Researcher: The target is a bacterial S23 ribosomal protein: MEKRHQKLDVWRDAMTLVEVIYRLTAAFPSDEKFGLTAQLRRAAVSVPSNIAEGAARTSRTEYVRFLSIARGSLAEIDTQIEIARRLGYLPSDRDIDETVQKVFARLNALIKRLSSPPQES

The starting design is an antibody Fv: VH: QVQLQQSGPRLVRPSQTLSLTCAISGDSVTSSGRRWSWIRQSPSRGLEWLGRTGYFSKWHNDYAVSVKSRITVNPDTSRNQFTLQLNSVTPEDTALYYCAREGSGRTGLFGAFAYWGQGTLVTVSS VL: QSALTQPASVSGSPGQSITISCTGTSSDVGGGLFVSWYQQHPDKAPKVLLYEVSKRPSGVSSRFSGSKSGNTASLTISGLQAEDQADYHCSSVADDSGAVFGGGTKLTVL

This is the structural model for those sequences.
């Protein structure tokens, strides 16, 4: 039986992002293993982890809080990818940008929906 | 046009150090974002990446696990070249050795070896 | 890290299309971003055909194309020609190391 968070498109896309980040960071110089590589991988794992934790909460306020933490980790990923590009460790990879933006869009939409007061039907 | 020209001995005795040199023209070994690799080829193992050096604000070296304890790849900025040293060689190190430039975020062709030296067949035997 | 798995040989007739596979793990080919392909004629250095799975360098014929699905990358040669007879190698970035190569595939044009 699938758990609640496993049914979310945002969680599935966040899991894909983790796989992409691990692959991208494999191309980094080996002496970044405990530097930028580790930082980027940790931020990547934080995204689906916080989505799953938020989805396990019964309170909408708690759910939004964990989704906001996940969104913060995405911003960290976005910045660290740009750092890696400026260092020459990565190509200009339009596919990774699209992957990051897809997760941002899904998180923002979900946060907006959960933060809105009940609407007329 | 980037060109790579190899030099070094073709016969090395077991337990000695294999030393090869790759001279670069049309580019600089110190240019940021280049990765300068050594790759060898044998009938039994095919192509085998050995290691690289590259300048990305500082020098970074990466070595294949299989040879990490025995290999050094060094830039020589004054002669615009880079070298391979492989210590304690055995007959299993007999191979055709290539130097190559690996693409990066600064050069394009990311992760690909677009420029190769001519190859040096090195025999390790008594 | 183990070498990537390629078939030892493939064959085809002129004008046909053939596909050469390159299978690795989730830690190399599976991420799919940094797979490259090389053509090697006898007594010559390898020549890059594709990089980043499917991108062609300038001067490489559009008859060569690449794709990836899961842990397997594929090189397709359409309109097979006699001069395509060569060895073909795949390469990928591997976790905690630089590049890893496949064992090579000998293409025979019949």
């Amino acid at each position: 039986m699938e758990k609640r968070h496993q049914k979310l498109d945002v969680w599935r896309d966040a899991m894909t992002l983790v796989e992409v980040i691990y692959r991208l960071t494999a191309a980094f110089p080996s002496d970044e293993k405990f530097g930028l590589t580790a930082q980027l991988r940790r931020a990547a794992v934080s995204v689906p982890s916080n989505i799953a934790e938020g989805a396990a909460r019964t309170s909408r306020t708690e759910y939004v809080r964990f989704l906001s933490i996940a969104r913060g980790s995405l911003a960290e990923i976005d910045t660290q990818i740009e750092i890696a590009r400026r260092l020459g460790y990565l190509p200009s990879d339009r596919d990774i940008d699209e992957t990051v933006q897809k997760v941002f869009a899904r998180l923002n939409a979900l946060i907006k929906r959960l933060s809105s007061p009940p609407q007329e039907s | 046009q980037v060109q790579l020209q190899q030099s070094g001995p073709r016969l090395v005795r077991p337990s000695q150090t294999l030393s090869l040199t790759c001279a670069i023209s049309g580019d600089s070994v110190t240019s940021s974002g280049r990765r300068w690799s050594w790759i060898r080829q044998s009938p039994s193992r095919g192509l085998e990446w050995l290691g690289r050096t590259g300048y990305f604000s500082k020098w970074h070296n990466d070595y294949a696990v299989s040879v990490k304890s025995r290999i050094t790849v060094n830039p020589d900025t004054s002669r615009n070249q880079f070298t391979l040293q492989l210590n304690s060689v055995t007959p299993e190190d007999t191979a055709l050795y290539y130097c190559a430039r690996e693409g990066s975020g600064r050069t394009g062709l990311f992760g690909a070896f677009a420029y190769w030296g001519q190859g040096t067949l090195v025999t390790v035997s008594s | 890290q183990s070498a990537l798995t390629q078939p030892a040989s493939v064959s085809g007739s002129p004008g046909q299309s053939i596909t050469i596979s390159c299978t690795g793990t989730s830690s190399d080919v599976g991420g799919g971003l940094f797979v490259s392909w090389y053509q090697q004629h006898p007594d010559k250095a390898p020549k890059v055909l594709l990089y980043e799975v499917s991108k062609r360098p300038s001067g490489v014929s559009s008859r060569f194309s690449g794709s990836k699905s899961g842990n397997t990358a594929s090189l397709t040669i359409s309109g097979l020609q006699a001069e395509d007879q060569a060895d073909y190698h795949c390469s990928s970035v591997a976790d905690d190391s630089g590049a890893v190569f496949g064992g090579g595939t000998k293409l025979t044009v019949l």

How does it sit?

Modeller: Both the structures and the effects on binding come from computation, not measurement. Numbering is sequential along each chain, not by an antibody scheme. Binder residues carry VH or VL, and the rest are the target's.

VH Phe110 lies against Ala27, Tyr89, Leu90 and Pro91, and VL Phe34 against Leu24, Ala27 and Pro91. VH Phe56 covers Gly88 and Tyr89 in a target loop, where VH Gly105 makes a backbone hydrogen bond. VH Lys58 and VH His60 meet Asp31, while VL Asp95 pairs with Arg41. This design is the first template.

Researcher: What does VH R35W/H60R do?

Modeller: Predicted binding is improved, and the pair enters the template. In CDR-H1, VH Arg35 donates a hydrogen bond to the Ala27 backbone, whereas tryptophan rests on Pro29, a good partner for an aromatic face. In CDR-H2, VH Arg60 keeps histidine's packing against Pro29 and Asp31, but replaces the hydrogen bond to Asp31 with salt bridges to Asp31 and Glu32, and hydrogen-bonds to Tyr89. A positive charge plausibly suits this acidic patch, though either substitution could supply the gain.

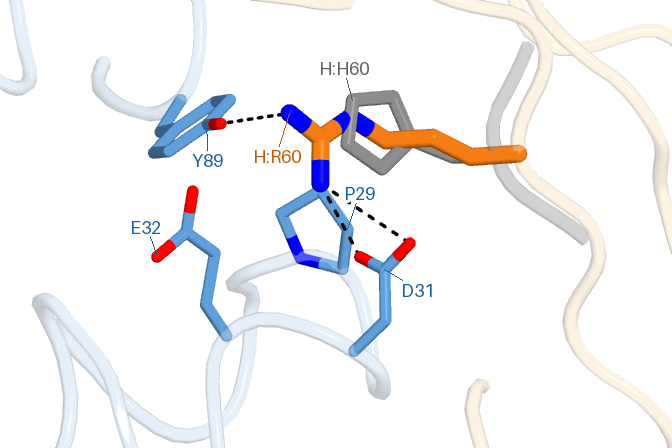
VH H60R beside Pro29, Asp31, Glu32 and Tyr89, with the old side chain gray, the new one orange and target residues blue. These views use one predicted model apiece and draw its polar contacts as dashes; the description keeps to bonds found in a majority of the models.

Researcher: And VH R60W with VL E52L?

Modeller: The pair is predicted to be deleterious, so the template stands. VH Trp60 lies against Pro29, Asp31 and Glu32 without arginine's salt bridges or its bond to Tyr89. VL Leu52 still touches Pro91 and removes a negative charge near Asp93. However, the salt bridges from VH Lys58 to Asp31 and VL Lys55 to Asp93 disappear, as does VL Phe34's contact with Pro91. Lost charge pairing may outweigh any relief of repulsion.

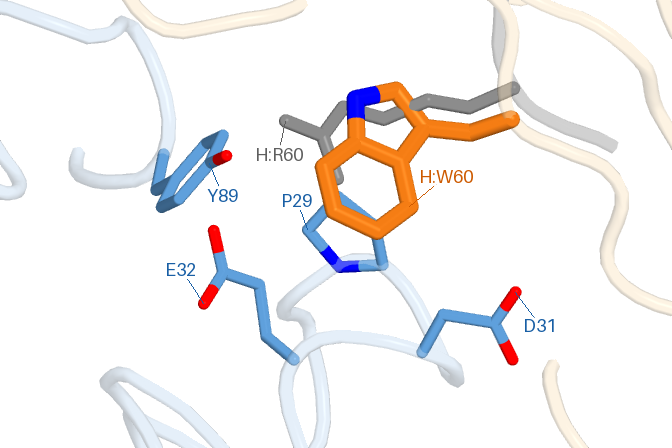
VH R60W with Pro29, Asp31, Glu32 and Tyr89.

Researcher: How about VH F56D/S104L?

Modeller: It is far less likely to bind, by the model, and is dropped. In the template, VH Phe56 covers Gly88 and Tyr89, while VH Ser104 only grazes Gly88. The variant cannot be placed reliably, so its contacts are unknown. Aspartate would replace a broad ring with a charge that is costly to bury, but the leucine may also contribute.

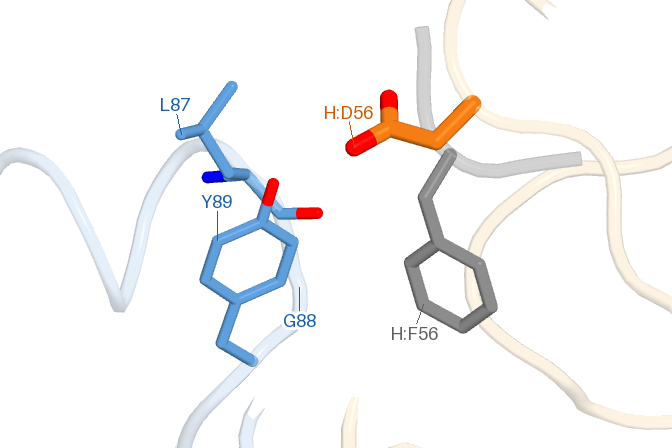
VH F56D overlaid on the template's pose, near Leu87, Gly88 and Tyr89.

Researcher: What comes of VH W35Y with VL G32P?

Modeller: Predicted binding is reduced, and neither is kept. The smaller ring of VH Tyr35 hardly reaches Pro29. VL position 32 has no stable target contact either way, though proline could constrain CDR-L1. VL Leu33 loses Leu24, VH Arg60 loses its packing against Asp31, and VH Asp62 its bond to the Ser30 backbone. Either substitution might be responsible.

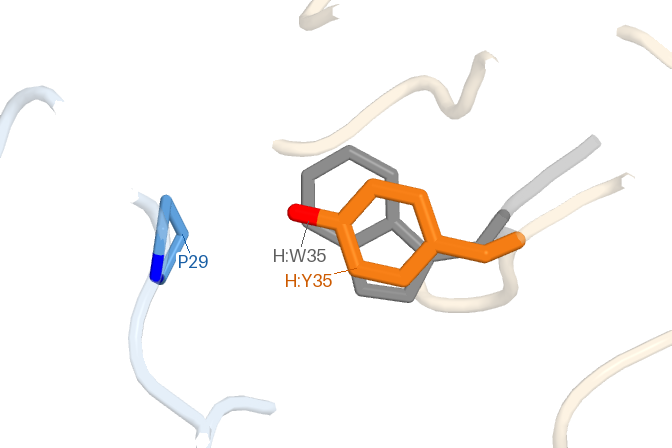
VH W35Y next to Pro29.

Researcher: And the round with VH S57G and VL V35D?

Modeller: This variant is more likely to bind, by the model, and becomes the template. VH Ser57 only brushes Leu87, and glycine has no lasting target contact. Neither does valine or aspartate at VL position 35. The contacts do not explain the gain.

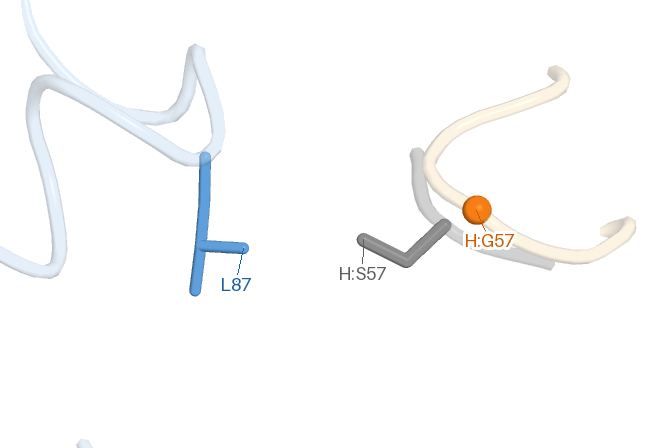
VH S57G near Leu87.

Researcher: What about VH K58R with VL D96G?

Modeller: Predicted binding is essentially unchanged, so the template stays. Arginine preserves VH Lys58's salt bridge to Asp31. In CDR-L3, glycine gives up VL Asp96's packing and salt bridge with Lys33 and merely skims Ala26 and Ser30, while VL Asp95 gains contact with Ala26. The Lys33 bridge may be dispensable, or its loss may be offset.

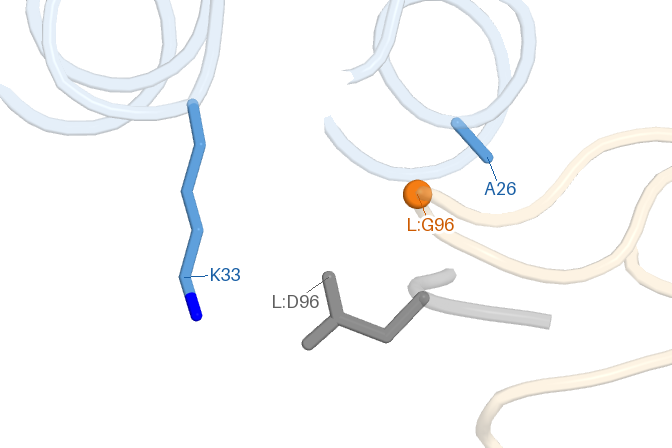
VL D96G with Ala26 and Lys33.

Researcher: How does VH F56S with VL A94G fare?

Modeller: It is predicted to be strongly deleterious and is set aside, with no dependable pose to inspect. Serine is too small to cover Gly88 and Tyr89 as VH Phe56 does, whereas VL Ala94 has only a marginal contact with Ala26 to lose. Together with the F56D round, this suggests that the ring matters, although neither round isolates it.

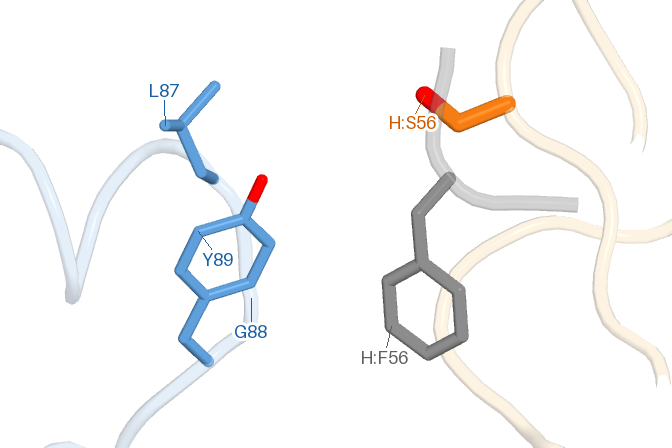
VH F56S laid onto the template's pose, beside Leu87, Gly88 and Tyr89.

Researcher: And VH R60Y/G105V?

Modeller: Predicted binding is greatly reduced, so the template holds. No trustworthy placement emerges. Tyrosine cannot reproduce VH Arg60's salt bridges with Asp31 and Glu32. In CDR-H3, VH Gly105 bonds backbone to backbone with Gly88, a close approach that a branched valine could obstruct.

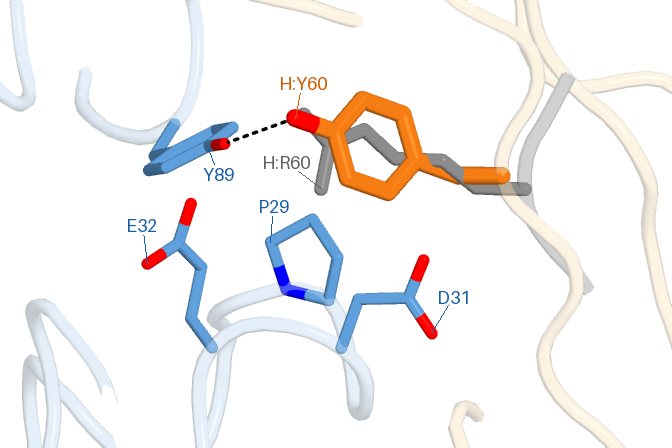
VH R60Y with Pro29, Asp31, Glu32 and Tyr89.

Researcher: What does VH G105F/F110W give?

Modeller: A design much less likely to bind, by the model, and it is not retained. Its pose is uncertain, so I can only infer crowding. Phenylalanine adds bulk where VH Gly105 meets Gly88, and tryptophan may not fit VH Phe110's place among Ala27, Tyr89, Leu90 and Pro91.

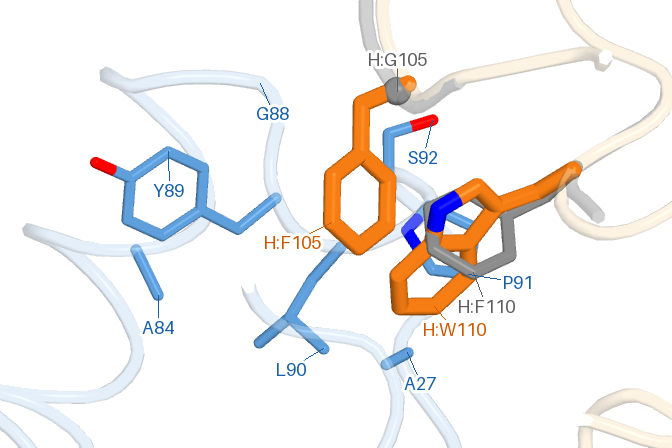
VH G105F/F110W superimposed on the template's pose, with Ala27, Gly88, Tyr89, Leu90 and Pro91.

Researcher: And VH G105L with VL F34V?

Modeller: These are predicted to be highly deleterious, and both are discarded. Again the model finds no convincing arrangement. Valine would probably cover less of Leu24, Ala27 and Pro91 than VL Phe34 does. Valine, phenylalanine and leucine at VH position 105 all accompany large losses, suggesting a need for glycine's size or flexibility, though each comes with another substitution.

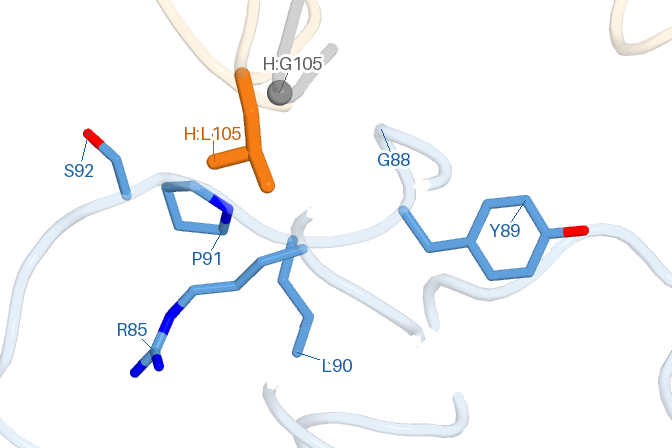
VH G105L placed on the template's pose, near Arg85 and Gly88 through Ser92.

Researcher: What happens with VH F110I and VL G32Q?

Modeller: Predicted binding is reduced, leaving the template as it is. VH Ile110 keeps Leu90 and Pro91 but loses Ala27 and Tyr89, so a hydrophobic side chain may also need the ring's reach. VL position 32 just grazes Arg23 either way. VH Ser104 gains a hydrogen bond to the Gly88 backbone, but VL Phe34 and VL Glu52 come off Pro91, and VL Lys55 loses its bridge to Asp93.

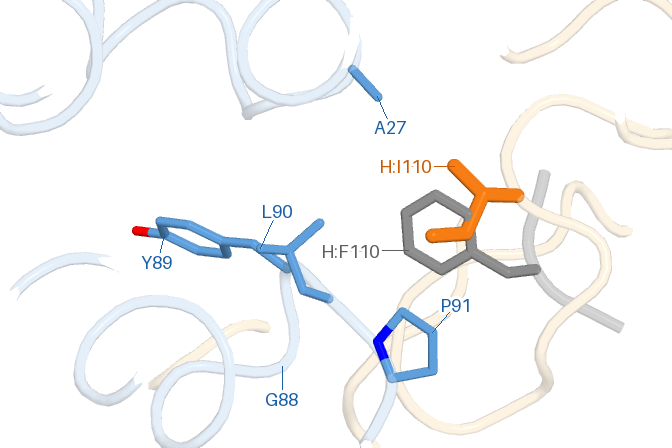
VH F110I among Ala27, Gly88, Tyr89, Leu90 and Pro91.

Researcher: How about VH S104Q with VL K55N?

Modeller: The model makes it far less likely to bind, and it is not adopted. Where serine scarcely meets Gly88, VH Gln104 hydrogen-bonds to the backbones of Ala27 and Tyr89 and lies against Tyr89. VL Phe34 also gains Arg23, and VL Glu52 pairs with Arg94. But VL Asn55 loses lysine's bridge to Asp93, VH Arg106 stops packing against Gly88, VH Phe110 loses Tyr89, and VL Phe34 loses Pro91. The new contacts apparently cannot repay those losses.

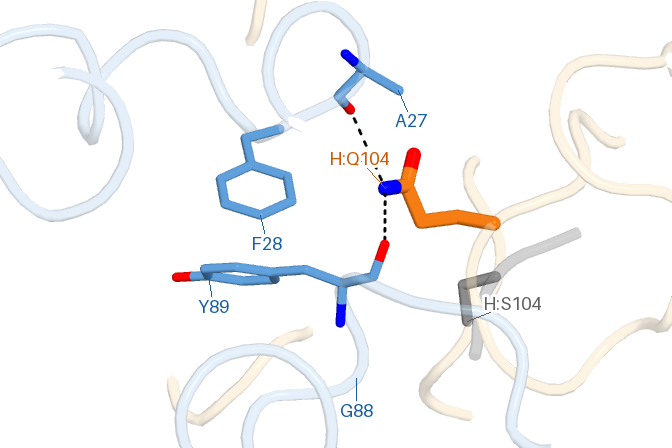
VH S104Q with Ala27, Phe28, Gly88 and Tyr89.

Researcher: And VH K58R/R60K?

Modeller: The swap is predicted to be beneficial and joins the template. VH Arg58 maintains the bridge to Asp31. VH Lys60 gives up the bridge to Glu32, keeps arginine's other contacts and adds packing against Tyr89. Since K58R also appears in a neutral round, a better fit of the slimmer lysine is plausible, but D96G could be masking a benefit in that round.

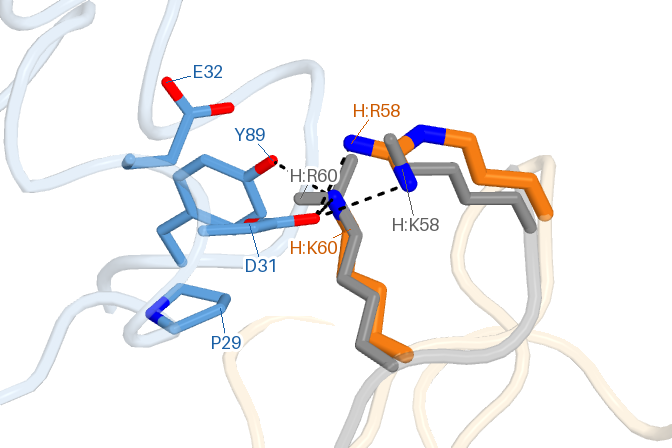
VH K58R/R60K beside Pro29, Asp31, Glu32 and Tyr89.

Researcher: What about VH V29I/W35R?

Modeller: Predicted binding is sharply reduced, and neither is carried forward. VH position 29 has no consistent target contact with either side chain. VH Arg35 recovers its hydrogen bond to the Ala27 backbone at the cost of tryptophan's packing against Pro29. VH Lys60 gains a bridge to Glu32, while the VL Gly30 backbone loses its bond to Arg23. Alongside the R35W and W35Y rounds, this points to a preference for a large ring over Pro29.

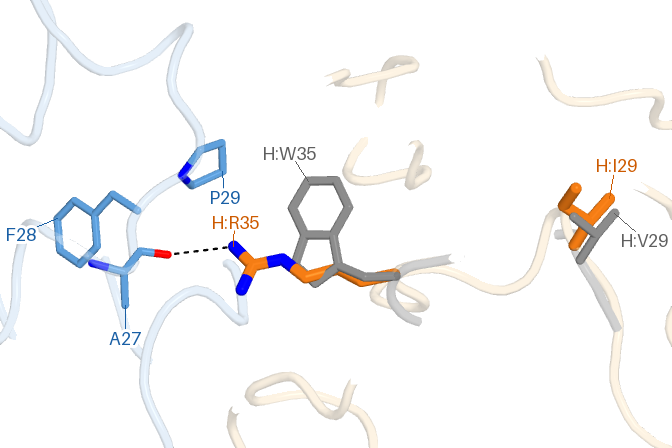
VH V29I/W35R with Ala27, Phe28 and Pro29.

Researcher: Which design is best overall?

Modeller: The one carrying VH R35W/S57G/K58R/H60K and VL V35D, whose predicted binding is greatly improved over the start, with a confidently modelled interface. Its sequence is: VH: QVQLQQSGPRLVRPSQTLSLTCAISGDSVTSSGRWWSWIRQSPSRGLEWLGRTGYFGRWKNDYAVSVKSRITVNPDTSRNQFTLQLNSVTPEDTALYYCAREGSGRTGLFGAFAYWGQGTLVTVSS VL: QSALTQPASVSGSPGQSITISCTGTSSDVGGGLFDSWYQQHPDKAPKVLLYEVSKRPSGVSSRFSGSKSGNTASLTISGLQAEDQADYHCSSVADDSGAVFGGGTKLTVL

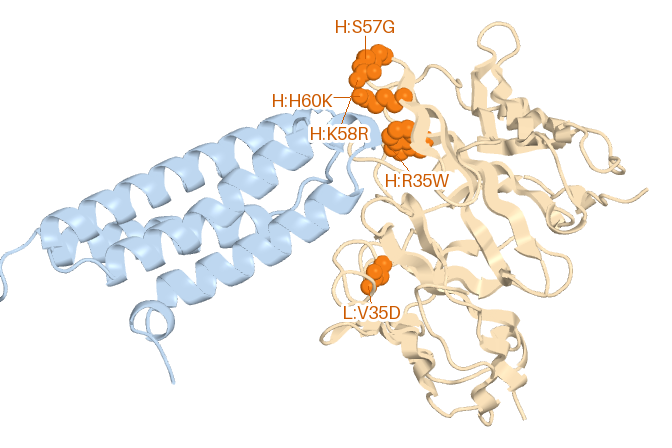
The whole final complex, with the target pale blue, the binder pale orange and side chains that differ from the start as orange spheres.

Researcher: What does this target want from a binder?

Modeller: Because the substitutions come in pairs, preferences at single positions are inferences. The predictions favor aromatic cover: VH Trp35 on Pro29, VH Phe56 on Gly88 and Tyr89, and VH Phe110 with VL Phe34 around Ala27 and Pro91. They favor positive side chains facing Asp31, best as VH Arg58 with VH Lys60, and glycine at VH position 105 against the Gly88 backbone. VH Gly57 and VL Asp35 are favored together, for no evident structural reason.

They argue against shrinking those rings, adding bulk at VH positions 105 and 110, or removing the positive charge at VH position 60 or VL position 55. Extra hydrogen bonds appear a poor trade when they come at the expense of the aromatic packing.